The target was a superoxide dismutase from a flowering plant (Mesangiospermae).

Target sequence: MKAANGNPKGVALIIGDNNVRGSLQFLQHPNGTTHVTGRITGLSPGFHGFHIHAFGDTTNGCNSTGPHFNPLKKDHGAPSDDERHAGDLGNIVAGPDGVAEISIRDTQIPLTGVHSIIGRAVVVHADPDDLGKGGHELSKSTGNAGARIACETYTDTNYKSIPNGHTRSVSTERSYTENKNKNKTEQSYS

Starting nanobody binder, numbered sequentially along the chain: QVQLQESGGGLVQAGESLRLSCAASGGTSSLRTMGWFRQAPGKEREFVASIFVGNGVPYAMDFVKGRFTISRDNSKNTLYLQMNSLKPEDTAVYYCAASEQSTISESPSYYDYWGQGTQVTVSS

Predicted complex (target, then binder):
């Protein structure tokens, strides 16, 4: 890991229904590729849609994370398609033990700049992403991937409430900087 | 360095079967997916099927579902493609491919390592 040389990196702690849990690391390389690694457990066996959603807001569970991150206003697609949302990372696959191992390289999810995914949310879906090819009314929007069963959540020791009772994911920017590697939340582990 | 070597190709008649093998050697602990592509004369390389190395979950294209089965023997680091009910349109060079990525992709650019290929010819 080259954190000391200024390569951007980040973390996402995944919490979901039915004891879905996981952690992911993001490392952006100088060539513009972001490498996403980690594992997620507690999943039903099979394929699960895996996307970056626009808002790192988990105040209503994963439902408040908004649509797929889509700064270029394109249709949903596979990661290899030119026509895709920036957040379209395809599927992860859980084996019979409910574990998905993740190692993804992608060029549309940078950690810096105007299209940065810092402050956005990683979301795991109940069903397979049809990669825009399913012929369904949702194929070109969500990939017909179904419910949001787990998502990125983040709270560090600087966690705060705002006056109207909203809580915020304390920006993944704090976890993504070289000198802020706090990714624990007691609420997320229970 | 990861090296892949295919074997098991040959000439068969339509309706017959073949089993392709791909032996992987070198630093294989980083591999996340392995798969098969094929290339018919005058055509682009085409994805056939892949398998996740860690959990053995397969994925195959519709045009081969029910006829081809991908599998892997972890103890031998060997990938297989069982090809049944072969048709003349299955004639191609079959390539073994491997990736350090966990994403299923039909695109050759997602695969880091490639074998030299084995010829499969299906006569009518």
């Amino acid at each position: 890991m080259k954190a000391a040389n200024g390569n951007p990196k980040g973390v996402a702690l995944i919490i979901g229904d039915n004891n879905v849990r996981g952690s992911l690391q993001f490392l952006q390389h100088p060539n513009g590729t972001t490498h996403v690694t980690g594992r997620i457990t507690g999943l039903s066996p099979g394929f699960h849609g895996f996307h970056i959603h626009a808002f790192g807001d988990t105040t209503n569970g994963c439902n408040s994370t908004g649509p797929h991150f889509n700064p270029l206003k394109k249709d949903h697609g596979a990661p290899s398609d030119d026509e895709r949302h920036a957040g379209d990372l395809g599927n992860i696959v859980a084996g019979p033990d409910g574990v998905a191992e993740i190692s993804i390289r992608d060029t549309q999810i940078p950690l810096t700049g105007v299209h940065s995914i810092i402050g956005r949310a990683v979301v795991v879906h109940a069903d397979p992403d049809d990669l825009g090819k399913g012929g369904h009314e949702l194929s070109k929007s969500t990939g017909n991937a179904g419910a949001r069963i787990a998502c990125e959540t983040y709270t560090d020791t600087n966690y705060k409430s705002i006056p109207n009772g909203h809580t915020r994911s304390v920006s993944t920017e704090r976890s993504y900087t070289e000198n802020k590697n706090k990714n624990k939340t007691e609420q997320s582990y229970s | 360095q990861v090296q892949l070597q295919e074997s098991g190709g040959g000439l068969v008649q339509a309706g017959e079967s073949l089993r392709l093998s791909c032996a992987a050697s070198g630093g294989t602990s980083s591999l996340r997916t392995m798969g098969w592509f094929r290339q018919a004369p005058g055509k682009e390389r085409e994805f056939v099927a892949s398998i996740f190395v860690g959990n053995g979950v397969p994925y195959a294209m519709d045009f081969v579902k029910g006829r081809f089965t991908i599998s892997r023997d972890n103890s031998k680091n060997t990938l297989y493609l069982q090809m049944n009910s072969l048709k003349p349109e299955d004639t191609a060079v079959y390539y073994c491919a491997a990736s350090e990525q966990s994403t299923i992709s039909e695109s050759p650019s997602y695969y880091d390592y490639w074998g030299q290929g084995t010829q499969v010819t299906v006569s009518s």

None of these binders was made or assayed, and all structures and binding effects are predictions.

## Mutant 1

Pro58Thr with Ser105Asp was predicted to be an improvement. In CDR3, Ser105 had only grazed target Ser80, whereas Asp105 packed against it and hydrogen-bonded to both its side chain and its backbone. Binder Thr103 also gained a hydrogen bond to the backbone of target Asn91. Position 58, in CDR2, stayed at the fringe of target Phe47. The carboxylate, a good hydrogen-bond acceptor, was the likelier contributor, although neither mutation was tried alone. Both entered the template, the best design so far.

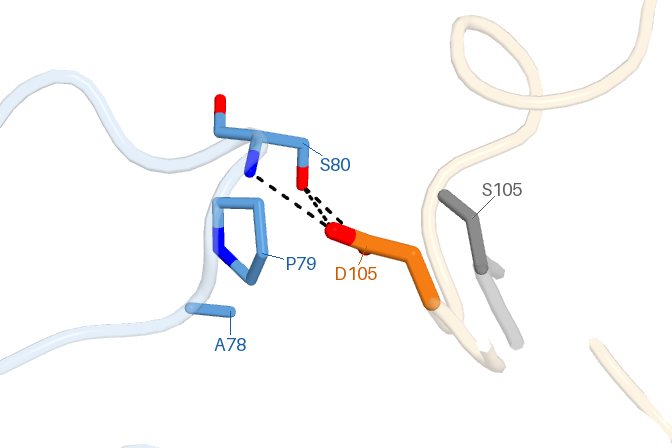
Ser105Asp beside target Ala78, Pro79 and Ser80, with the old side chain gray, the new one orange and target residues blue. Dashes in these pictures mark polar contacts in a single prediction; the description keeps to bonds found in a majority of the models.

## Mutant 2

The Ser102Asp, Thr103Val variant was predicted to bind less strongly than the template. Asp102 kept the backbone pairing with target Ser103 but lost serine's contacts with target Glu101 and Ile102. Valine, lacking threonine's hydroxyl, gave up the hydrogen bond to target Asn91, and the salt bridge from binder Glu100 to target Arg105 also disappeared. New contacts from binder Arg32 and Ile104 apparently did not compensate.

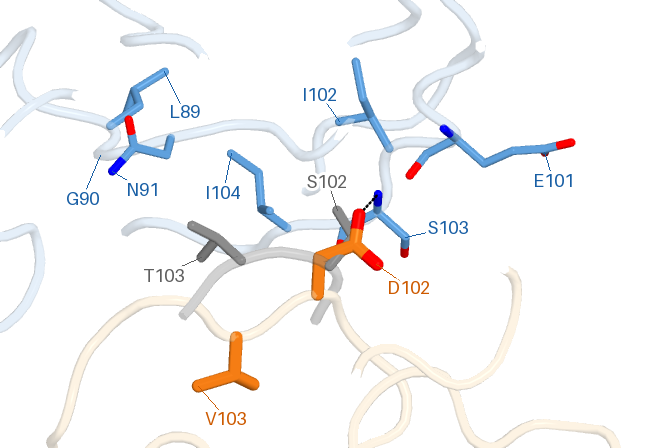
Ser102Asp and Thr103Val with target Leu89 to Asn91 and Glu101 to Ile104.

## Mutant 3

After Asn55Asp, computed binding was sharply reduced. Both side chains at this CDR2 position rested against target Gly95, so the contacts did not explain the loss. One possibility is that a charge was costly to desolvate so close to the target backbone, where a neutral amide of the same size had been tolerated.

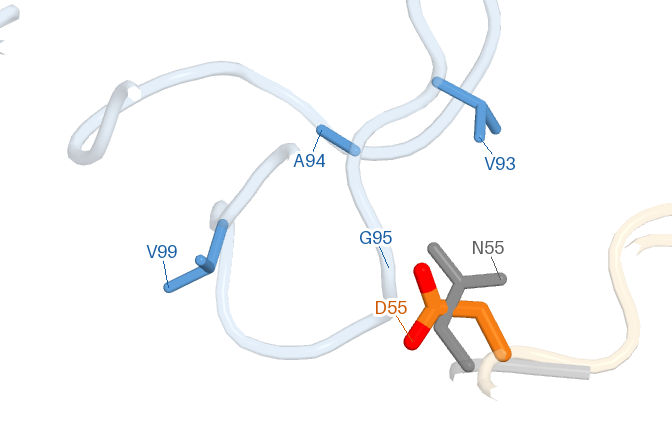
Asn55Asp near target Val93, Ala94, Gly95 and Val99.

## Mutant 4

Phe52Glu with Asp105Leu was a large loss for predicted binding, and the mutant could not be placed reliably on the target. In the template, Phe52 of CDR2 lay against target Phe47 and Val93, while Asp105 hydrogen-bonded to target Ser80. The mutations put a charge at a hydrophobic site and a hydrocarbon at a polar one, and either mismatch could have been responsible.

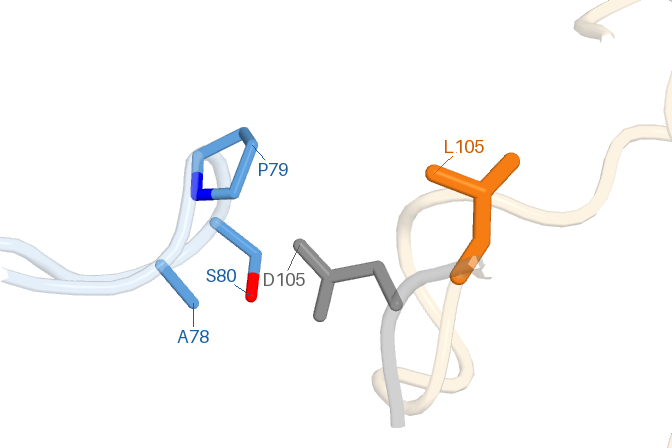
Asp105Leu laid onto the template's pose, beside target Ala78, Pro79 and Ser80.

## Mutant 5

Together, Phe52Tyr, Thr103Ala, Ile104Leu and Asp105Gly were predicted to be a major setback. Tyr52 preserved the packing against target Phe47 and Val93, but CDR3 lost several attachments. Ala103 traded the hydrogen bond to target Asn91 for contact with target Ile104, Leu104 left target Phe47, and Gly105 made no lasting contact. The binder's Glu100 salt bridge was lost too. The missing polar interactions offered a plausible cause, though no single mutation could be blamed.

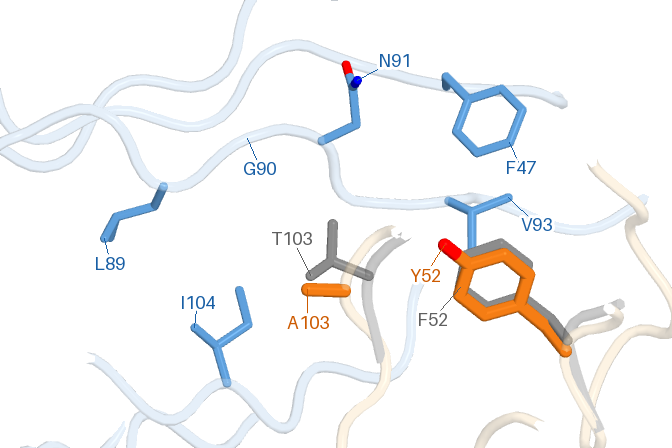
Phe52Tyr and Thr103Ala with target Phe47, Asn91, Val93 and Ile104.

## Mutant 6

The variant carrying Val57Met, Ile104Asn, Asp105His and Ser109Tyr was expected to bind about as strongly as the template. Met57 kept target Val93 and exchanged target Phe47 for Gly95. Asn104 stayed on target Phe47, reached target Leu131 and hydrogen-bonded to target Asn91. Neither His105 nor Tyr109 held a stable contact, and binder Ser102 lost its packing, but binder Tyr110 gained hydrogen bonds to the backbone of target Pro79 and Ser80. Gains and losses seemingly cancelled, and the template was retained.

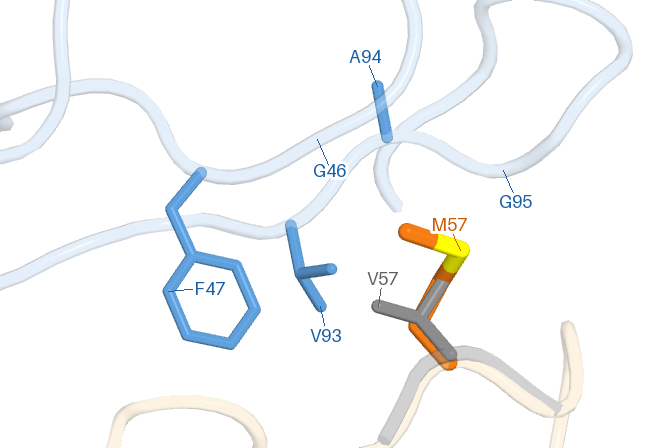
Val57Met with target Gly46, Phe47 and Val93 to Gly95.

## Mutant 7

Modelled binding fell steeply after Asn55Leu and Thr103Asp. Leu55 added target Val93 to the existing contact with target Gly95. Asp103 kept the hydrogen bond to target Asn91 and packed against that residue and target Gly90. These added contacts did not account for the result, which may have reflected removal of the amide at binder position 55 or partial burial of the new charge at 103.

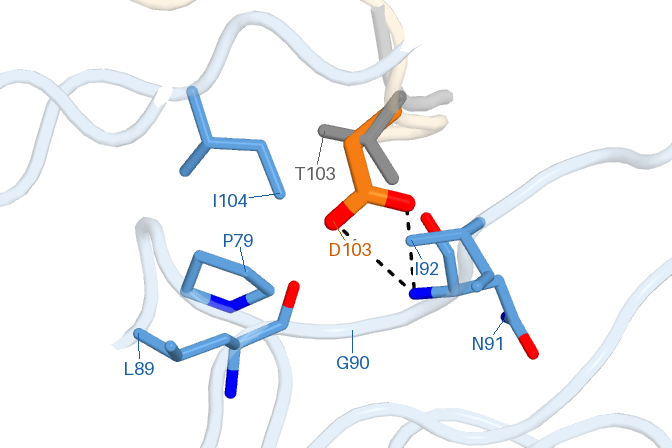
Thr103Asp among target Pro79, Leu89 to Ile92, and Ile104.

## Mutant 8

Gln101Asn was a gain for predicted binding and was carried into the template. The shorter CDR3 amide kept the hydrogen bond to the backbone of target Arg105 but no longer packed against that residue, and binder Asp112 lost its salt bridge to the same arginine. The contacts alone therefore did not explain the gain. With one fewer rotatable bond, asparagine may have formed the hydrogen bond at a lower entropic cost.

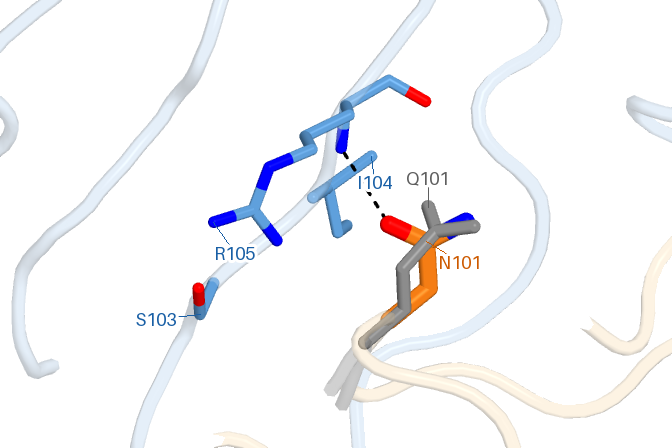
Gln101Asn alongside target Ser103, Ile104 and Arg105.

## Mutant 9

Arg32Pro, Phe52Asp, Thr58Val and Asn101His together were computed to be a severe setback, leaving no dependable binding pose. In the template, Arg32 of CDR1 leaned on target Ser103, Phe52 covered target Phe47 and Val93, and Asn101 bonded to target Arg105, while Thr58 was peripheral. As in mutant 4, an acid replaced the ring at position 52, making this a suspect, although the other mutations could also have contributed.

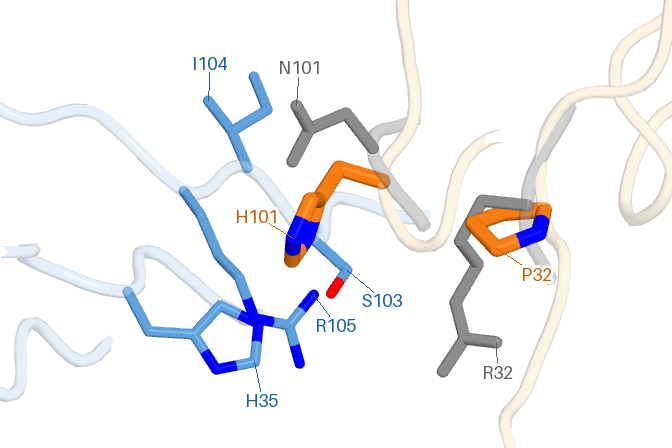
Asn101His and Arg32Pro laid onto the template's pose, with target His35 and Ser103 to Arg105.

## Mutant 10

The Val57Phe variant was predicted to bind less strongly. The larger CDR2 side chain retained valine's contacts with target Phe47 and Val93 and extended to target Gly46, but binder Asp105 stopped packing against target Ser80. Extra bulk on the hydrophobic patch may have shifted the binder enough to loosen the fit of CDR3.

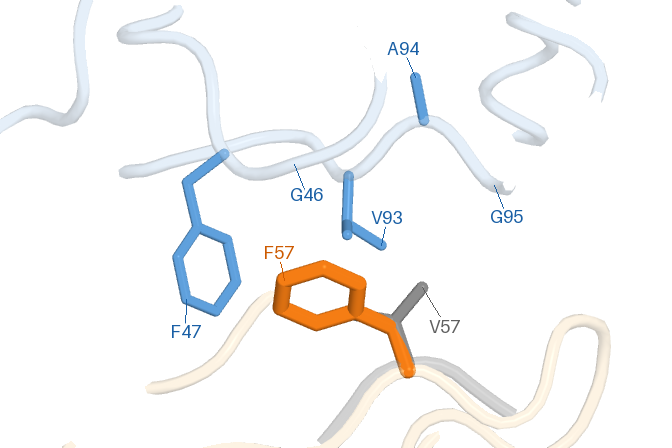
Val57Phe with target Gly46, Phe47 and Val93 to Gly95.

## Mutant 11

After Thr103Lys and Asp105Arg, predicted binding was greatly reduced, and no credible pose emerged. The template's short side chains had hydrogen-bonded to target Asn91 and Ser80, respectively. Long, positively charged replacements probably could not reproduce that close geometry, and an arginine side chain cannot take over aspartate's role as an acceptor. The two effects were not separated.

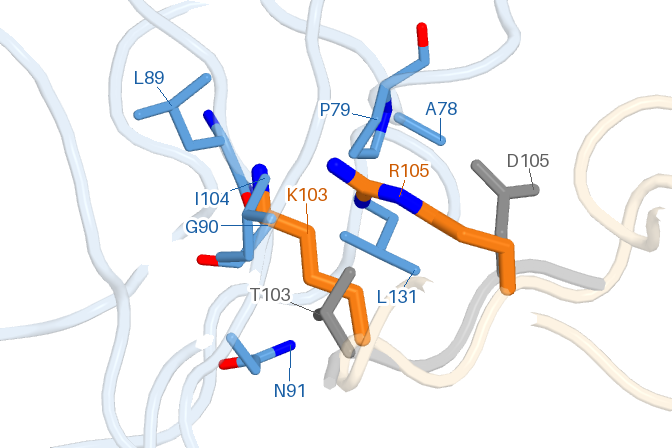
Thr103Lys and Asp105Arg laid onto the template's pose, near target Pro79, Asn91, Ile104 and Leu131.

## Mutant 12

Asp105Gln alone was a large loss for computed binding. Glutamine settled against target Pro79 and made neither of aspartate's hydrogen bonds to target Ser80. Elsewhere, binder Val57 left target Phe47 and binder Thr103 lost its bond to target Asn91. Polarity was evidently insufficient, suggesting that aspartate's short reach, its charge or both suited this target loop. In mutant 6, the new bonds from binder Tyr110 may have offset a similar loss.

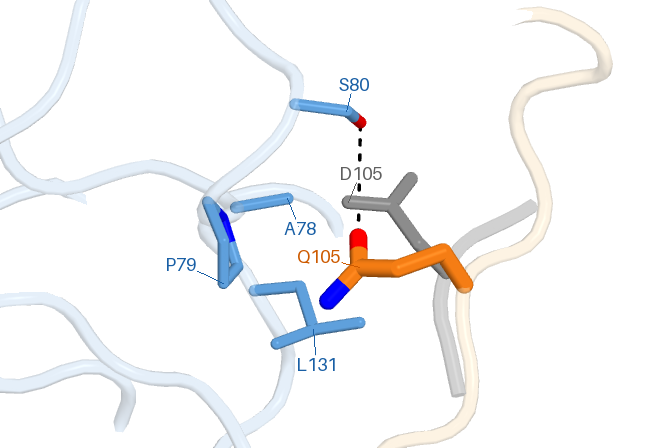
Asp105Gln beside target Ala78, Pro79, Ser80 and Leu131.

## Mutant 13

Ile104Leu, Glu106Thr, Ser107Gly and Tyr110Phe, all in CDR3, were jointly predicted to be an improvement. Leu104 remained against target Phe47, while positions 106 and 107 still only brushed target Lys133 and Ser80. Phe110 largely gave up tyrosine's packing against target Pro79 and Ser80.

The new contacts arose elsewhere. Binder Asn101 packed against target Ile104 and Arg105, and binder Thr103 added a hydrogen bond to the backbone of target Leu89, although binder Ser102 lost contact with target Ile102. The loop may have seated better as a whole, and all four mutations joined the template.

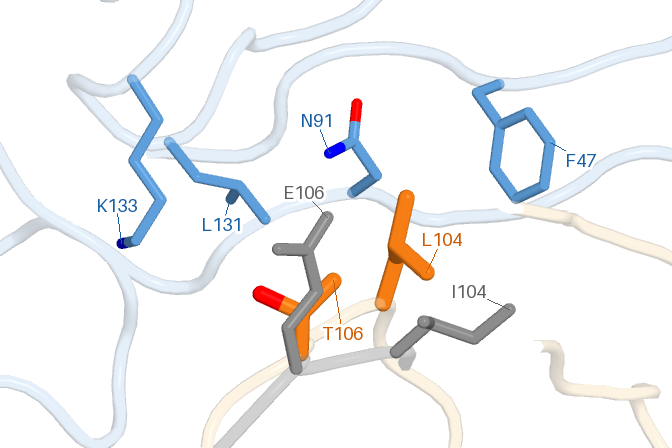
Ile104Leu and Glu106Thr with target Phe47, Asn91, Leu131 and Lys133.

## Mutant 14

The Leu104Pro variant was expected to bind far less strongly. Proline still touched target Phe47 and added target Val93, while binder Ser102 and Phe110 gained packing. However, binder Phe52 lost its contact with target Phe47. Proline restricts the backbone and removes its amide hydrogen, so it may have reshaped CDR3 at the expense of that aromatic pairing.

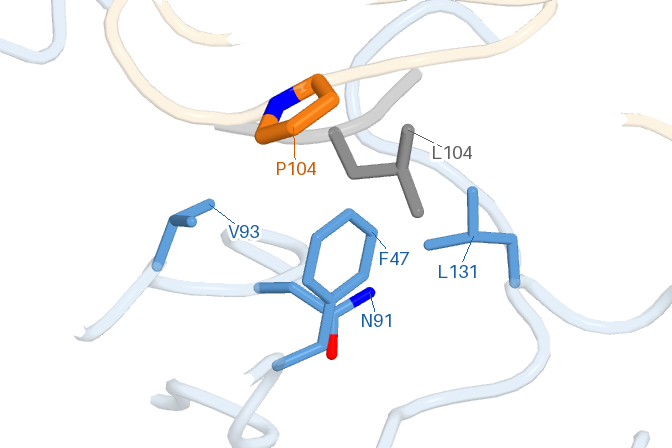
Leu104Pro among target Phe47, Asn91, Val93 and Leu131.

## Mutant 15

Modelled binding was reduced after Thr103Ile and Leu104Phe. Ile103 packed against target Pro79, Asn91 and Ile104 but lacked threonine's hydrogen bonds to the backbone of target Leu89 and Asn91. Phe104 kept target Phe47, reached target Leu131 and paired its backbone with that of target Asn91. Binder Arg32 and Val57 lost contact with target Ser103 and Phe47, respectively. The added hydrophobic surface apparently did not repay these losses.

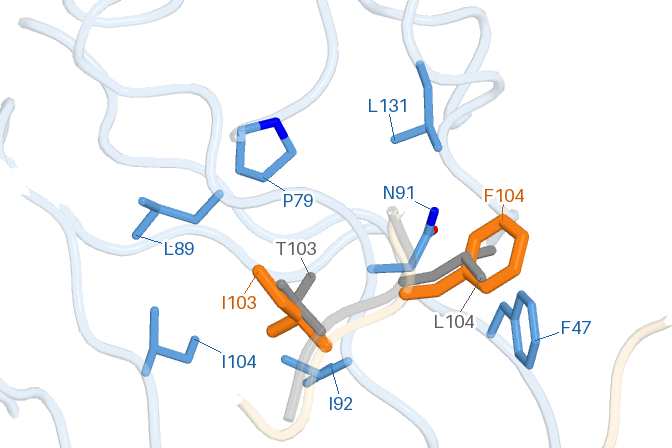
Thr103Ile and Leu104Phe with target Phe47, Pro79, Leu89, Asn91, Ile104 and Leu131.

## Mutant 16

Thr103Pro was a loss for predicted binding. Packing against target Ile104 survived, but the hydrogen bonds to target Leu89 and Asn91 did not. This single mutation supported the inference that the target backbone here favored a small hydroxyl-bearing partner, although proline's rigidity could also have played a part.

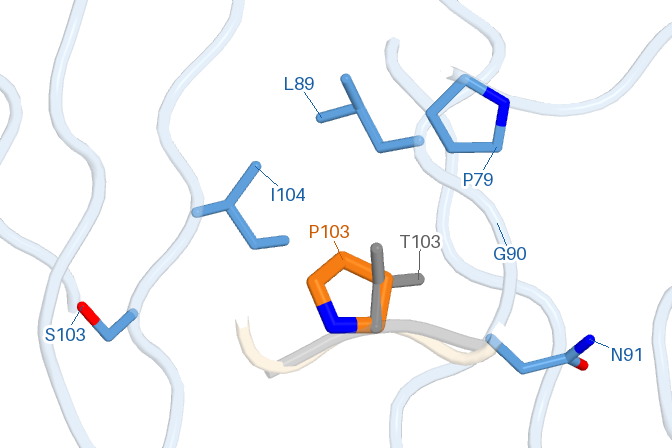
Thr103Pro with target Pro79, Leu89 to Asn91, Ser103 and Ile104.

## Mutant 17

Tyr59Glu, Leu104Phe, Thr106Val and Ser109Asn together were computed to be a setback. Glu59, in CDR2, still lay against target Phe47, but offered a carboxylate in place of a ring. Phe104 repeated its contacts from mutant 15, and Val106 packed against target Lys133. Asn109 lost serine's hydrogen bond to the backbone of target Ser80, and binder Val57 and Asp105 both lost packing. A poorer match at either target Phe47 or Ser80 could have explained the decline.

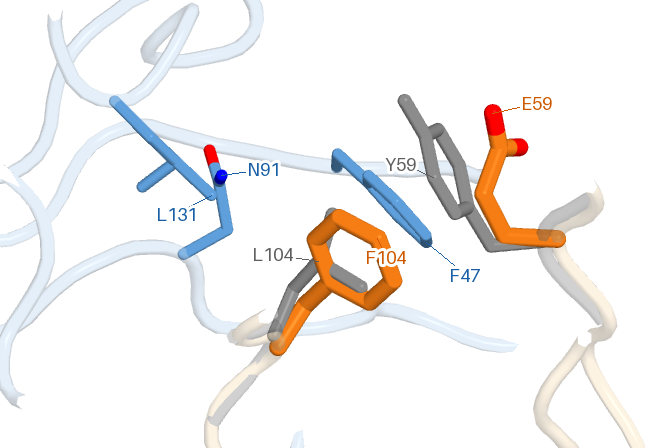
Leu104Phe and Tyr59Glu with target Phe47, Asn91 and Leu131.

## Mutant 18

The Tyr59Leu, Glu100Asp variant was predicted to bind much less strongly. Leu59 scarcely reached target Phe47, against which tyrosine had packed. Asp100, in CDR3, kept the negative charge but lost the salt bridge to target Arg105, presumably because it was one methylene shorter. Each mutation removed an interaction, and their shares of the loss remained unresolved.

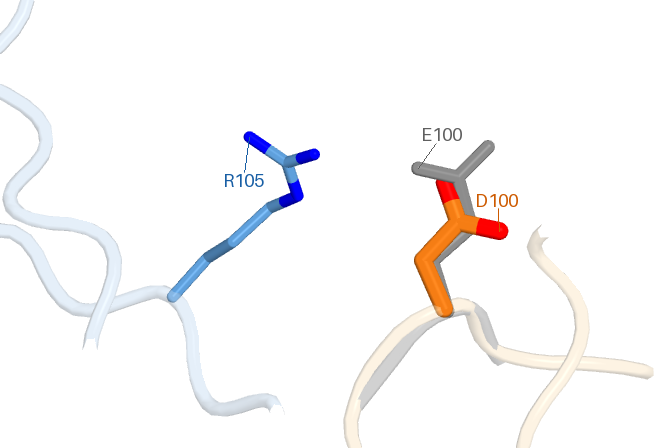
Glu100Asp beside target Arg105.

## Final design

Mutant 13 was the best design overall. It carried Pro58Thr, Gln101Asn, Ile104Leu, Ser105Asp, Glu106Thr, Ser107Gly and Tyr110Phe, and was predicted to bind far better than the starting nanobody, through a confidently modelled interface.

Final sequence: QVQLQESGGGLVQAGESLRLSCAASGGTSSLRTMGWFRQAPGKEREFVASIFVGNGVTYAMDFVKGRFTISRDNSKNTLYLQMNSLKPEDTAVYYCAASENSTLDTGPSFYDYWGQGTQVTVSS

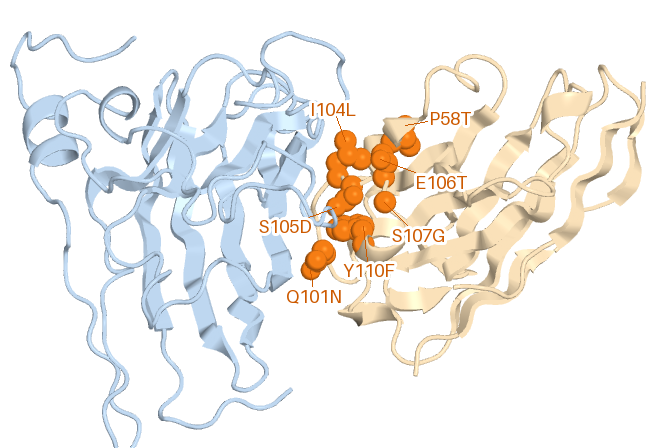
The final complex, with the target pale blue, the binder pale orange and side chains that differ from the start as orange spheres.

## What the predictions favored

On the hydrophobic patch formed by target Phe47 and Val93, the predictions favored aromatic rings at binder positions 52 and 59, a compact valine at 57 and an aliphatic residue such as leucine at 104. At its edge they favored neutral Asn55, which in the final design hydrogen-bonded to the backbone of target Val93.

Elsewhere they favored polar CDR3 side chains of suitable length. Glu100 reached target Arg105 for a salt bridge, Asn101 and Ser102 bonded to the backbone of the same target strand, and Thr103 engaged the backbone of target Leu89 and Asn91. Asp105 and Ser109 held the target loop at Ser80.

Single mutations argued against aspartate at binder position 55, phenylalanine at 57, proline at 103 or 104, and the longer glutamine at 101 or 105. Combined mutations argued less directly against acids at 52, 59, 102 or 103, long cations at 103 and 105, and a shorter acid at 100. Extra packing often accompanied weaker predicted binding, so the predictions favored preserving the aromatic contacts and short hydrogen-bonding side chains over enlarging the interface.